Student: How can a minibinder cover exposed hydrophobic side chains on a bacterial response regulator while also suiting the charged residues around them?

The target is: MTTIKNPTICVVDDDEIYQFVIKSQLESRKLARKILMFSDGELAIDFFKTVVDNADELPDLVLLDLNMPIMDGWEFLDEFIMLKPKLPKKVTIYVVTSSINQTDIDRAKRISEVTDYIVKPINEETLMDMLLKLS

The starting binder is: SLGMSKEEIREFFDKVIKLYREDGAKNFFKKLSEEDQKILLRMINISFEHGSDYIIDVLRGENIDESVDFFIKQ

Predicted starting complex, target first:
């Protein structure tokens, strides 16, 4: 399996401070070819539907928060599962959230489309591990 | 290292918090001086390497004393 060396990374999170910080780290470390930022699940899903036939515009990695207005992370996952069969490439999803609720953790672990559940704050080691595992 | 005293870190946090409140997440950074932008980016990088929320907390106006104590050691 060939590791993706310069992925398109998508952050779906309504926290503007977190978006600022994570974008700063991705840019300073030159870890992404393109960075996509969405403040809710609906904006993200609408974009994926718009570019569904274009592998180069779709993300390789999605960092998904759970608690968001308009469309939360769970609703995003429901929509993503329906969209997944139409996608021309693998889109890897991590839930990255402040929630330490065991119900949320257990629910996410039952969803095969979710690679792992990461509690914020995310650190350099965790981010690099996610990137190394992209296939 | 940052090379900043406790008082300098507190003054820096006060400045950044004020600009964030006044100008919002999308505008506050570009209103900082070039020197202050470099300081903030270094603090963000330090916090990220340690897997900590200190600089995020500071921008929210939270956990200031603990954050100052953290950055003094850097």
């Amino acid at each position: 399996m060939t590791t993706i060396k310069n992925p398109t990374i998508c952050v779906v999170d309504d926290d503007e401070i977190y978006q600022f910080v994570i974008k700063s780290q991705l840019e300073s470390r030159k870890l992404a070819r393109k960075i996509l930022m969405f403040s809710d699940g609906e904006l993200a899903i609408d974009f994926f539907k718009t570019v569904v036939d274009n592998a180069d515009e779709l993300p390789d990695l999605v960092l998904l928060d759970l608690n968001m207005p308009i469309m939360d992370g769970w609703e995003f996952l429901d929509e993503f599962i329906m969209l997944k069969p139409k996608l021309p490439k693998k889109v890897t999803i991590y839930v990255v959230t402040s929630s330490i609720n065991q119900t949320d953790i257990d629910r996410a672990k039952r969803i095969s489309e979710v690679t792992d559940y990461i509690v914020k704050p995310i650190n350099e080691e965790t981010l690099m591990d996610m990137l190394l595992k992209l296939s | 290292s940052l090379g900043m005293s406790k008082e300098e870190i507190r003054e820096f946090f006060d400045k950044v918090i004020k600009l964030y409140r006044e100008d919002g997440a999308k505008n506050f950074f570009k209103k900082l001086s070039e020197e202050d932008q470099k300081i903030l980016l270094r603090m963000i990088n330090i916090s990220f390497e340690h897997g900590s929320d200190y600089i995020i907390d500071v921008l929210r106006g939270e956990n200031i004393d603990e954050s100052v104590d953290f950055f003094i050691k850097q």

Tutor: It must fit both shape and charge. The target offers nonpolar I17, F20, V21 and L127, alongside acidic D15 and E124 and basic R29. Every structure here is computed, and each verdict on binding is a prediction from the modeled interface, not a measurement.

Student: What does F48->W/E49->W/G51->A do to the starting binder?

Tutor: Predicted binding is weaker. In binder helix 2, W48 keeps the phenylalanine's packing but loses its backbone hydrogen bond to target E124. W49 removes a like charge near E124, and loop residue A51 meets target N123. The lost bond may outweigh both.

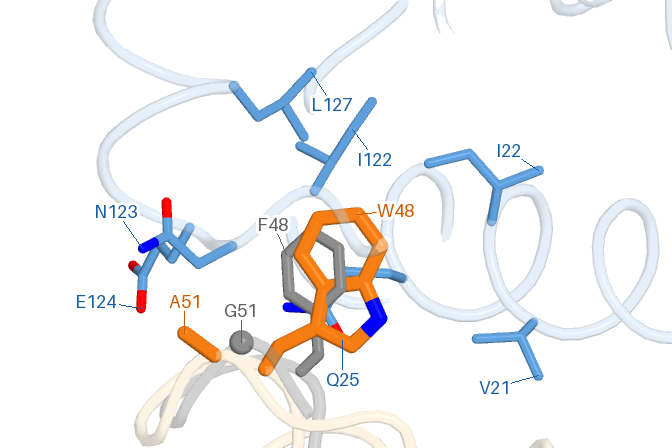
F48->W/G51->A near target Q25, N123 and E124, with old side chains gray, new ones orange and target residues blue. These views use one predicted model apiece and draw its polar contacts as dashes; a bond that most other predictions lack is treated as absent in the text.

Student: And I56->W/R60->N, in helix 3?

Tutor: Computed binding goes down. W56 gains a hydrogen bond to target D15 and packs against Y18, but leaves V21. Neutral N60 cannot keep the arginine's salt bridge to D15. Either loss could matter.

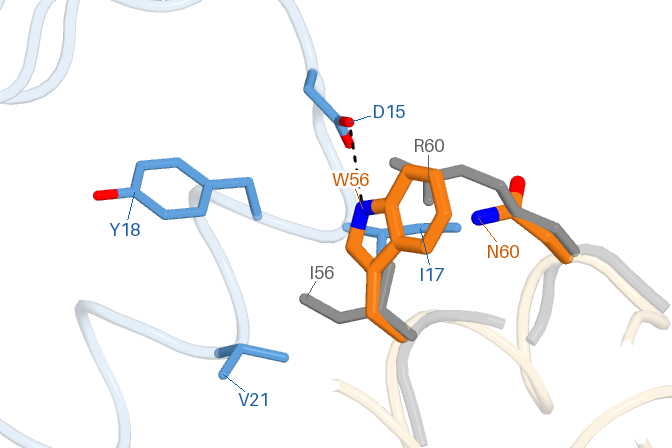
I56->W/R60->N beside target D15, I17, Y18 and V21.

Student: How about I44->V/F48->A/E49->V, in helix 2?

Tutor: That design is a poorer predicted binder. V44 only grazes target F20, V21 and Q25. A48 keeps the backbone bond but packs only on Q25. Although V49 rests against target E124, the smaller side chains probably leave too much uncovered.

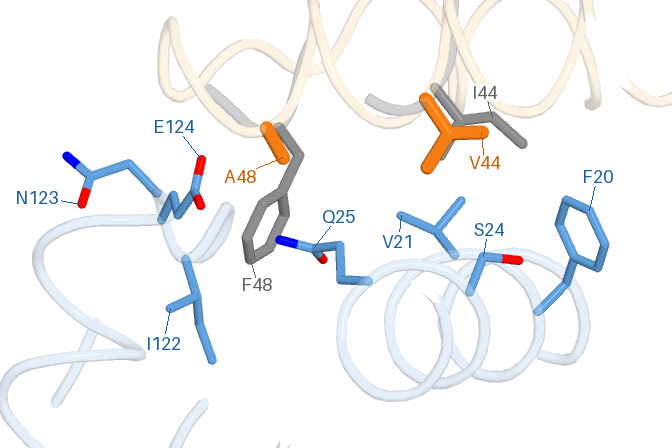
F48->A/I44->V facing target F20, V21, Q25 and E124.

Student: What happens with F28->V/G51->D/D53->S?

Tutor: Predicted binding is far weaker, with no reliable placement of the binder. Originally, loop residue F28 lies against target F20, while G51 and helix 3's D53 sit near target P121. Without a trustworthy structure, I cannot separate the effects.

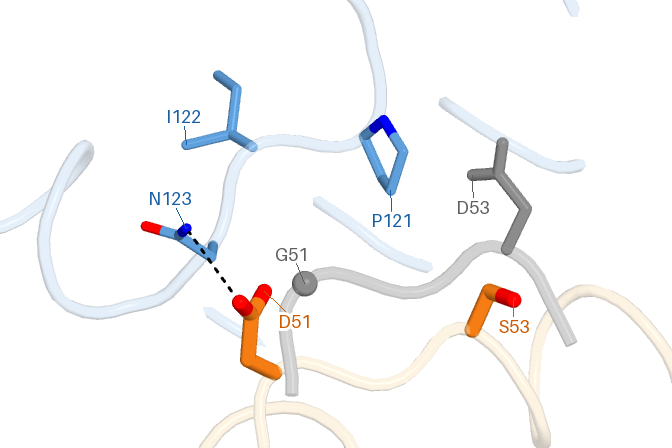
G51->D/D53->S near target P121, I122 and N123.

Student: And K30->D?

Tutor: Computed binding goes up, making this the running best. Neither residue at this loop position holds a steady target contact. Binder L40 and L59 now pack against target F20, but they also do in weaker designs, so the contacts leave the gain unexplained.

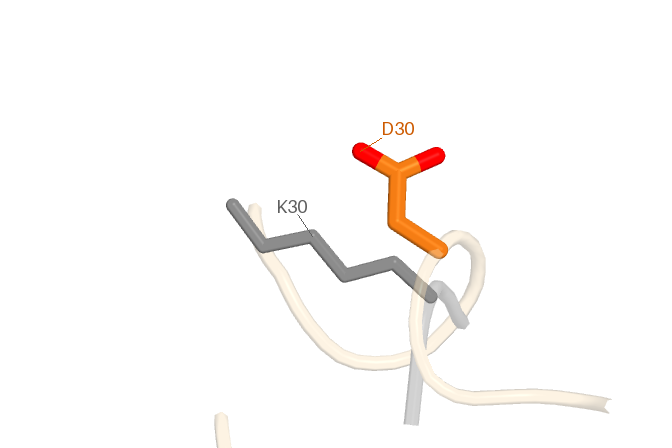
K30->D, with no target residue close enough to draw.

Student: What does F48->M do on that background?

Tutor: Predicted binding is about the same, so F48 stays. Methionine loses target L127 but keeps Q25, I122, N123, E124 and the backbone bond. A flexible hydrophobic chain apparently can replace the ring.

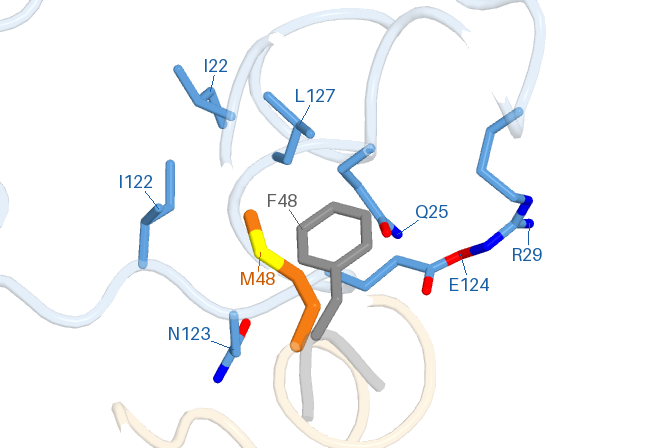
F48->M among target Q25, I122, N123, E124 and L127.

Student: What about I56->E?

Tutor: It is a better predicted binder and becomes the running best. Like isoleucine, glutamate packs against target I17 and V21, presumably using its methylene groups. No new salt bridge appears to explain the improvement.

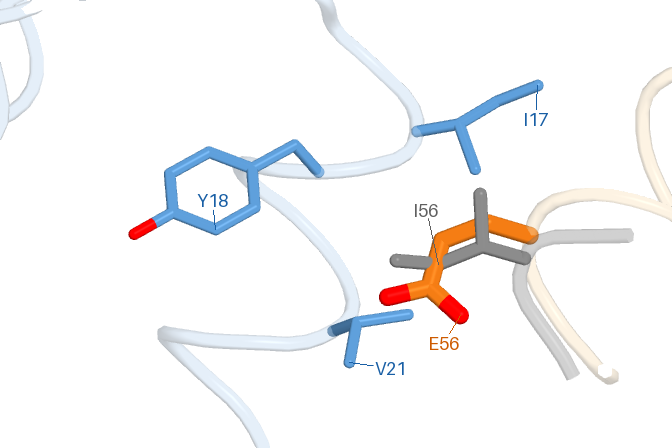
I56->E beside target I17, Y18 and V21.

Student: And E56->Q from there?

Tutor: Computed binding goes down. Glutamine is similar in size and touches the same two target residues. Since glutamate outperforms both neutral side chains, I infer that its charge helps, though no contact shows how.

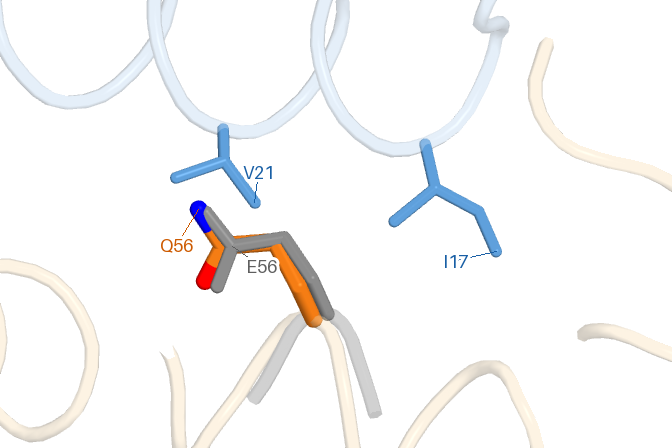
E56->Q beside target I17 and V21.

Student: How does I39->L/S47->E/D53->N fare?

Tutor: Predicted binding is stronger, and all three carry forward. In helix 2, L39 stays clear of the target and E47 just brushes target V21 and Q25. N53 still packs on target P121, now without a charge, which may suit that nonpolar ring. No substitution can take sole credit.

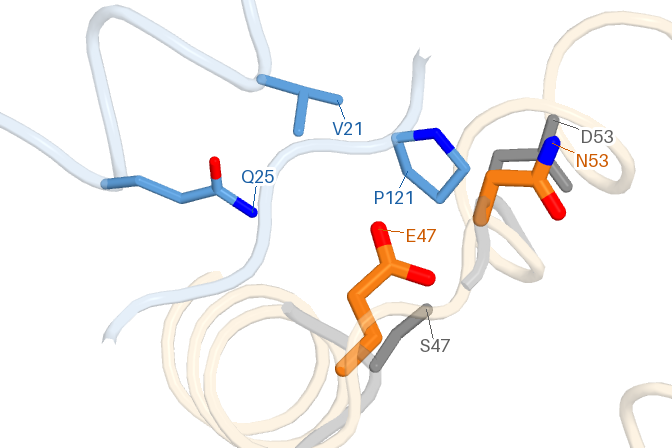
D53->N/S47->E near target V21, Q25 and P121.

Student: What about E49->H?

Tutor: Computed binding hardly moves, so E49 stays. In the running best, it forms a salt bridge with target R29 but also lies near acidic E124. Histidine gives up both the attraction and the repulsion, which may cancel.

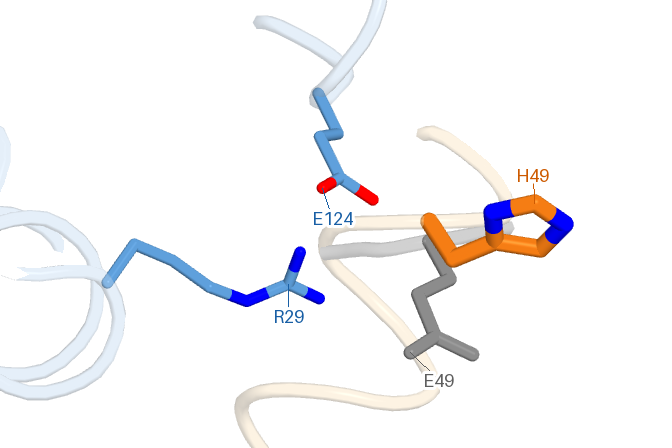
E49->H near target R29 and E124.

Student: And N45->D/Y54->A?

Tutor: This is a better predicted binder, and the new running best. In helix 2, the asparagine's hydrogen bonds to target S28 and R29 give way to an aspartate salt bridge with R29. That pairing plausibly helps, though position 54, in helix 3 without steady target contact, could contribute indirectly.

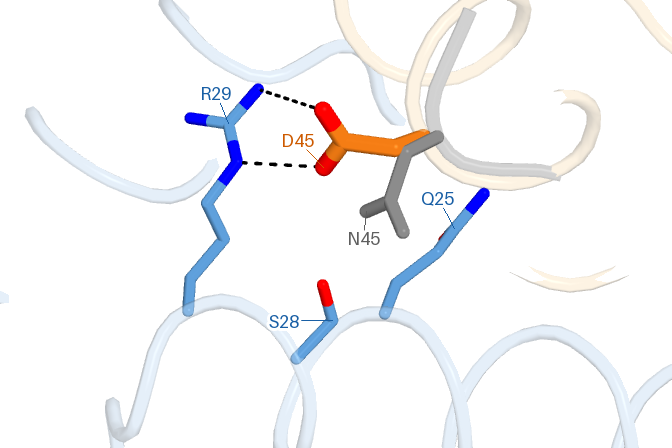
N45->D near target Q25, S28 and R29.

Student: What comes of A25->R/L41->Y/R60->Q?

Tutor: Predicted binding is much weaker. Loop residue R25 packs against target E16 as alanine does, without forming a salt bridge, and Y41 in helix 2 gains packing on target S24. Q60 keeps target I17 but loses the bridge to D15. That loss is a likely contributor, as with N60, though neither design isolates it.

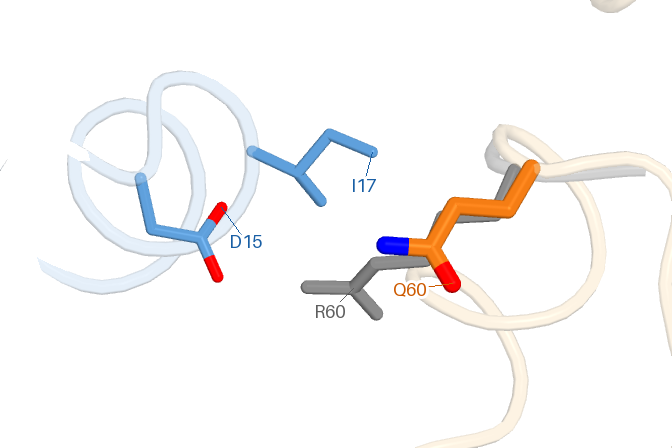
R60->Q beside target D15 and I17.

Student: And I44->A alone?

Tutor: Computed binding goes down sharply. Isoleucine packs against target F20, S24 and Q25, whereas alanine misses F20 and scarcely reaches the others. This single substitution suggests that hydrophobic bulk here is central to the interface.

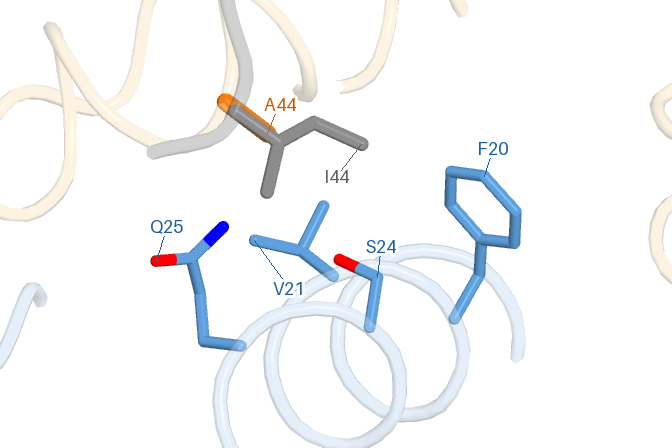
I44->A facing target F20, V21, S24 and Q25.

Student: How about N53->L/L59->W, in helix 3?

Tutor: It is a far poorer predicted binder. L53 still sits on target P121, and W59 adds target F20 to the leucine's contact with I17. The contacts don't explain so large a drop, though the bulky indole might disturb the fit.

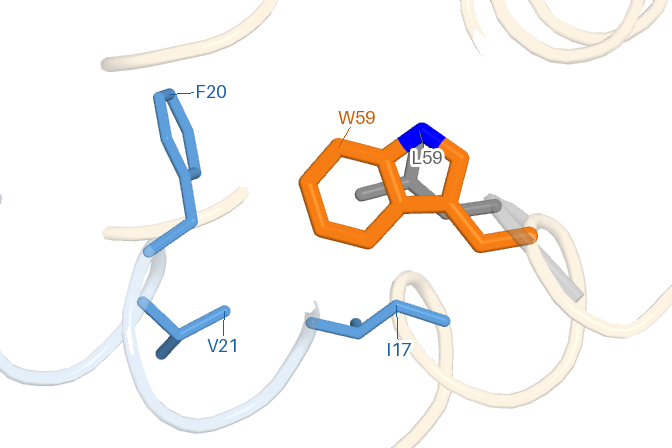
L59->W beside target I17, F20 and V21.

Student: What does K26->M/F48->N/E56->I do?

Tutor: Predicted binding is far weaker. N48 keeps the backbone bond and hydrogen bonds to target Q25, but loses packing on R29, N123, E124 and L127. A small polar group probably cannot cover that surface. However, I56 also undoes an earlier gain, and loop residue M26 loses a glancing contact with target E16.

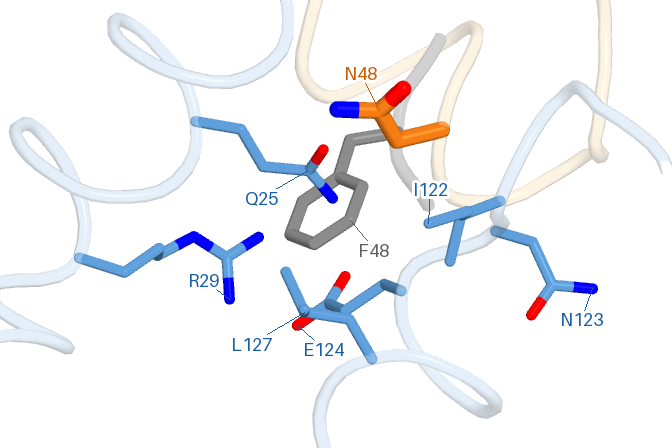
F48->N among target Q25, R29, N123, E124 and L127.

Student: And S52->I?

Tutor: Computed binding is essentially unchanged, so serine stays. Both residues at this loop position only skim target P121, so the added hydrophobic bulk seems to find little to cover.

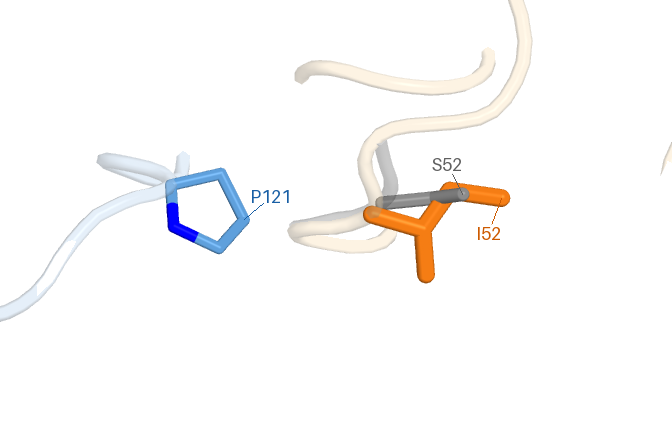
S52->I near target P121.

Student: What about D45->A?

Tutor: Computed binding goes down. Alanine loses the salt bridge to target R29 and makes only faint contact with Q25 and R29. Because this substitution comes alone, it supports the inference that the aspartate itself contributes.

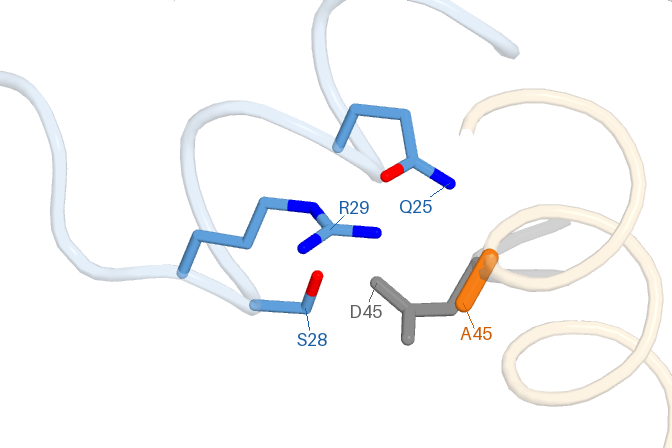
D45->A near target Q25, S28 and R29.

Student: How does F28->Y/I55->L do?

Tutor: Predicted binding is weaker. Y28 hardly reaches target F20, and L55 in helix 3 loses a light touch on target V21. Binder L40 also leaves F20, and R60 stops packing on I17. The added hydroxyl may suit this nonpolar spot poorly, but either substitution could loosen the packing.

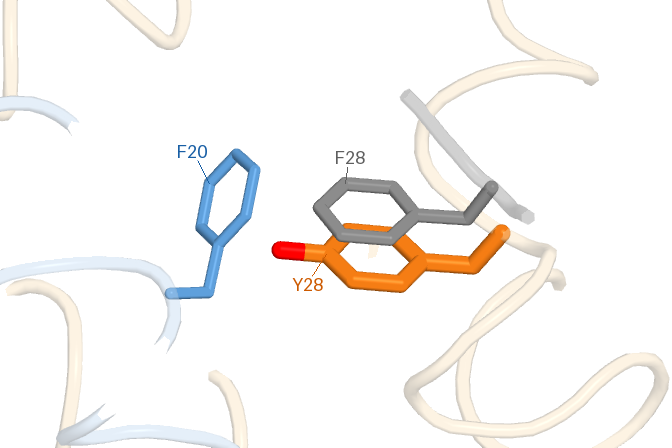
F28->Y beside target F20.

Student: And A25->P/I44->K/D45->E?

Tutor: It is a much poorer predicted binder, and no dependable complex emerges. Lysine puts a charge where isoleucine covers target F20, proline constrains the loop near target E16, and glutamate lengthens the partner of target R29. I suspect the lysine, but the cause remains uncertain.

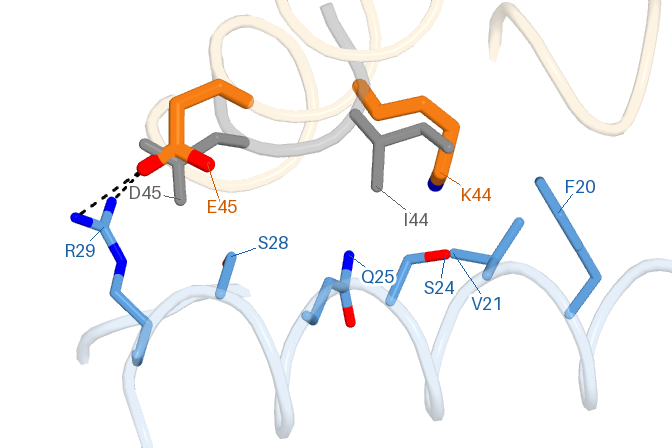
I44->K/D45->E near target F20, S24, Q25 and R29.

Student: Which design is best overall?

Tutor: The one carrying K30->D/I39->L/N45->D/S47->E/D53->N/Y54->A/I56->E. Its predicted binding is far stronger than the starting binder's, and its interface is modeled with confidence.

Its sequence is: SLGMSKEEIREFFDKVIKLYREDGAKNFFDKLSEEDQKLLLRMIDIEFEHGSNAIEDVLRGENIDESVDFFIKQ

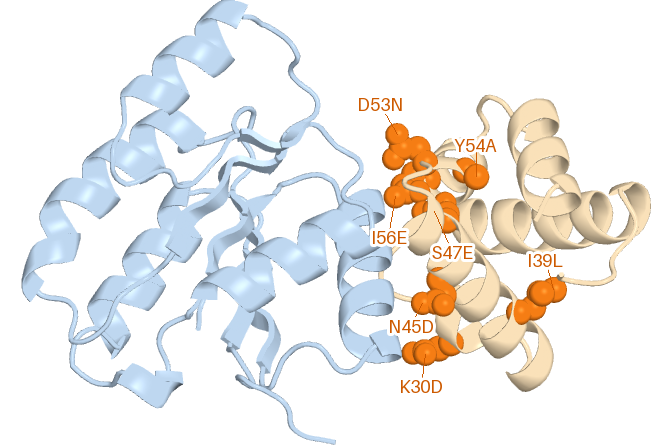
The final complex, with the target pale blue, the binder pale orange and side chains that differ from the start as orange spheres.

Student: So what does this target want from a binder?

Tutor: The predictions favor a hydrophobic center with matched charges around it. Binder F28, F29, L40 and especially I44 cover target F20, while Y20 and L59 cover target I17. Binder position 48 suits phenylalanine or methionine, lying across target Q25, N123 and E124 while keeping the backbone bond to E124.

Around that center, they favor binder D45 opposite target R29 and probably R60 opposite target D15. Glutamate is preferred at binder position 56 for reasons the contacts leave open, as is aspartate at 30, away from the interface.

They argue against shrinking position 44 or removing the acid at 45. More tentatively, since those substitutions come in groups, avoid a charge at 44, small residues at 48, a neutral residue at 60, and tryptophan at 48, 56 or 59.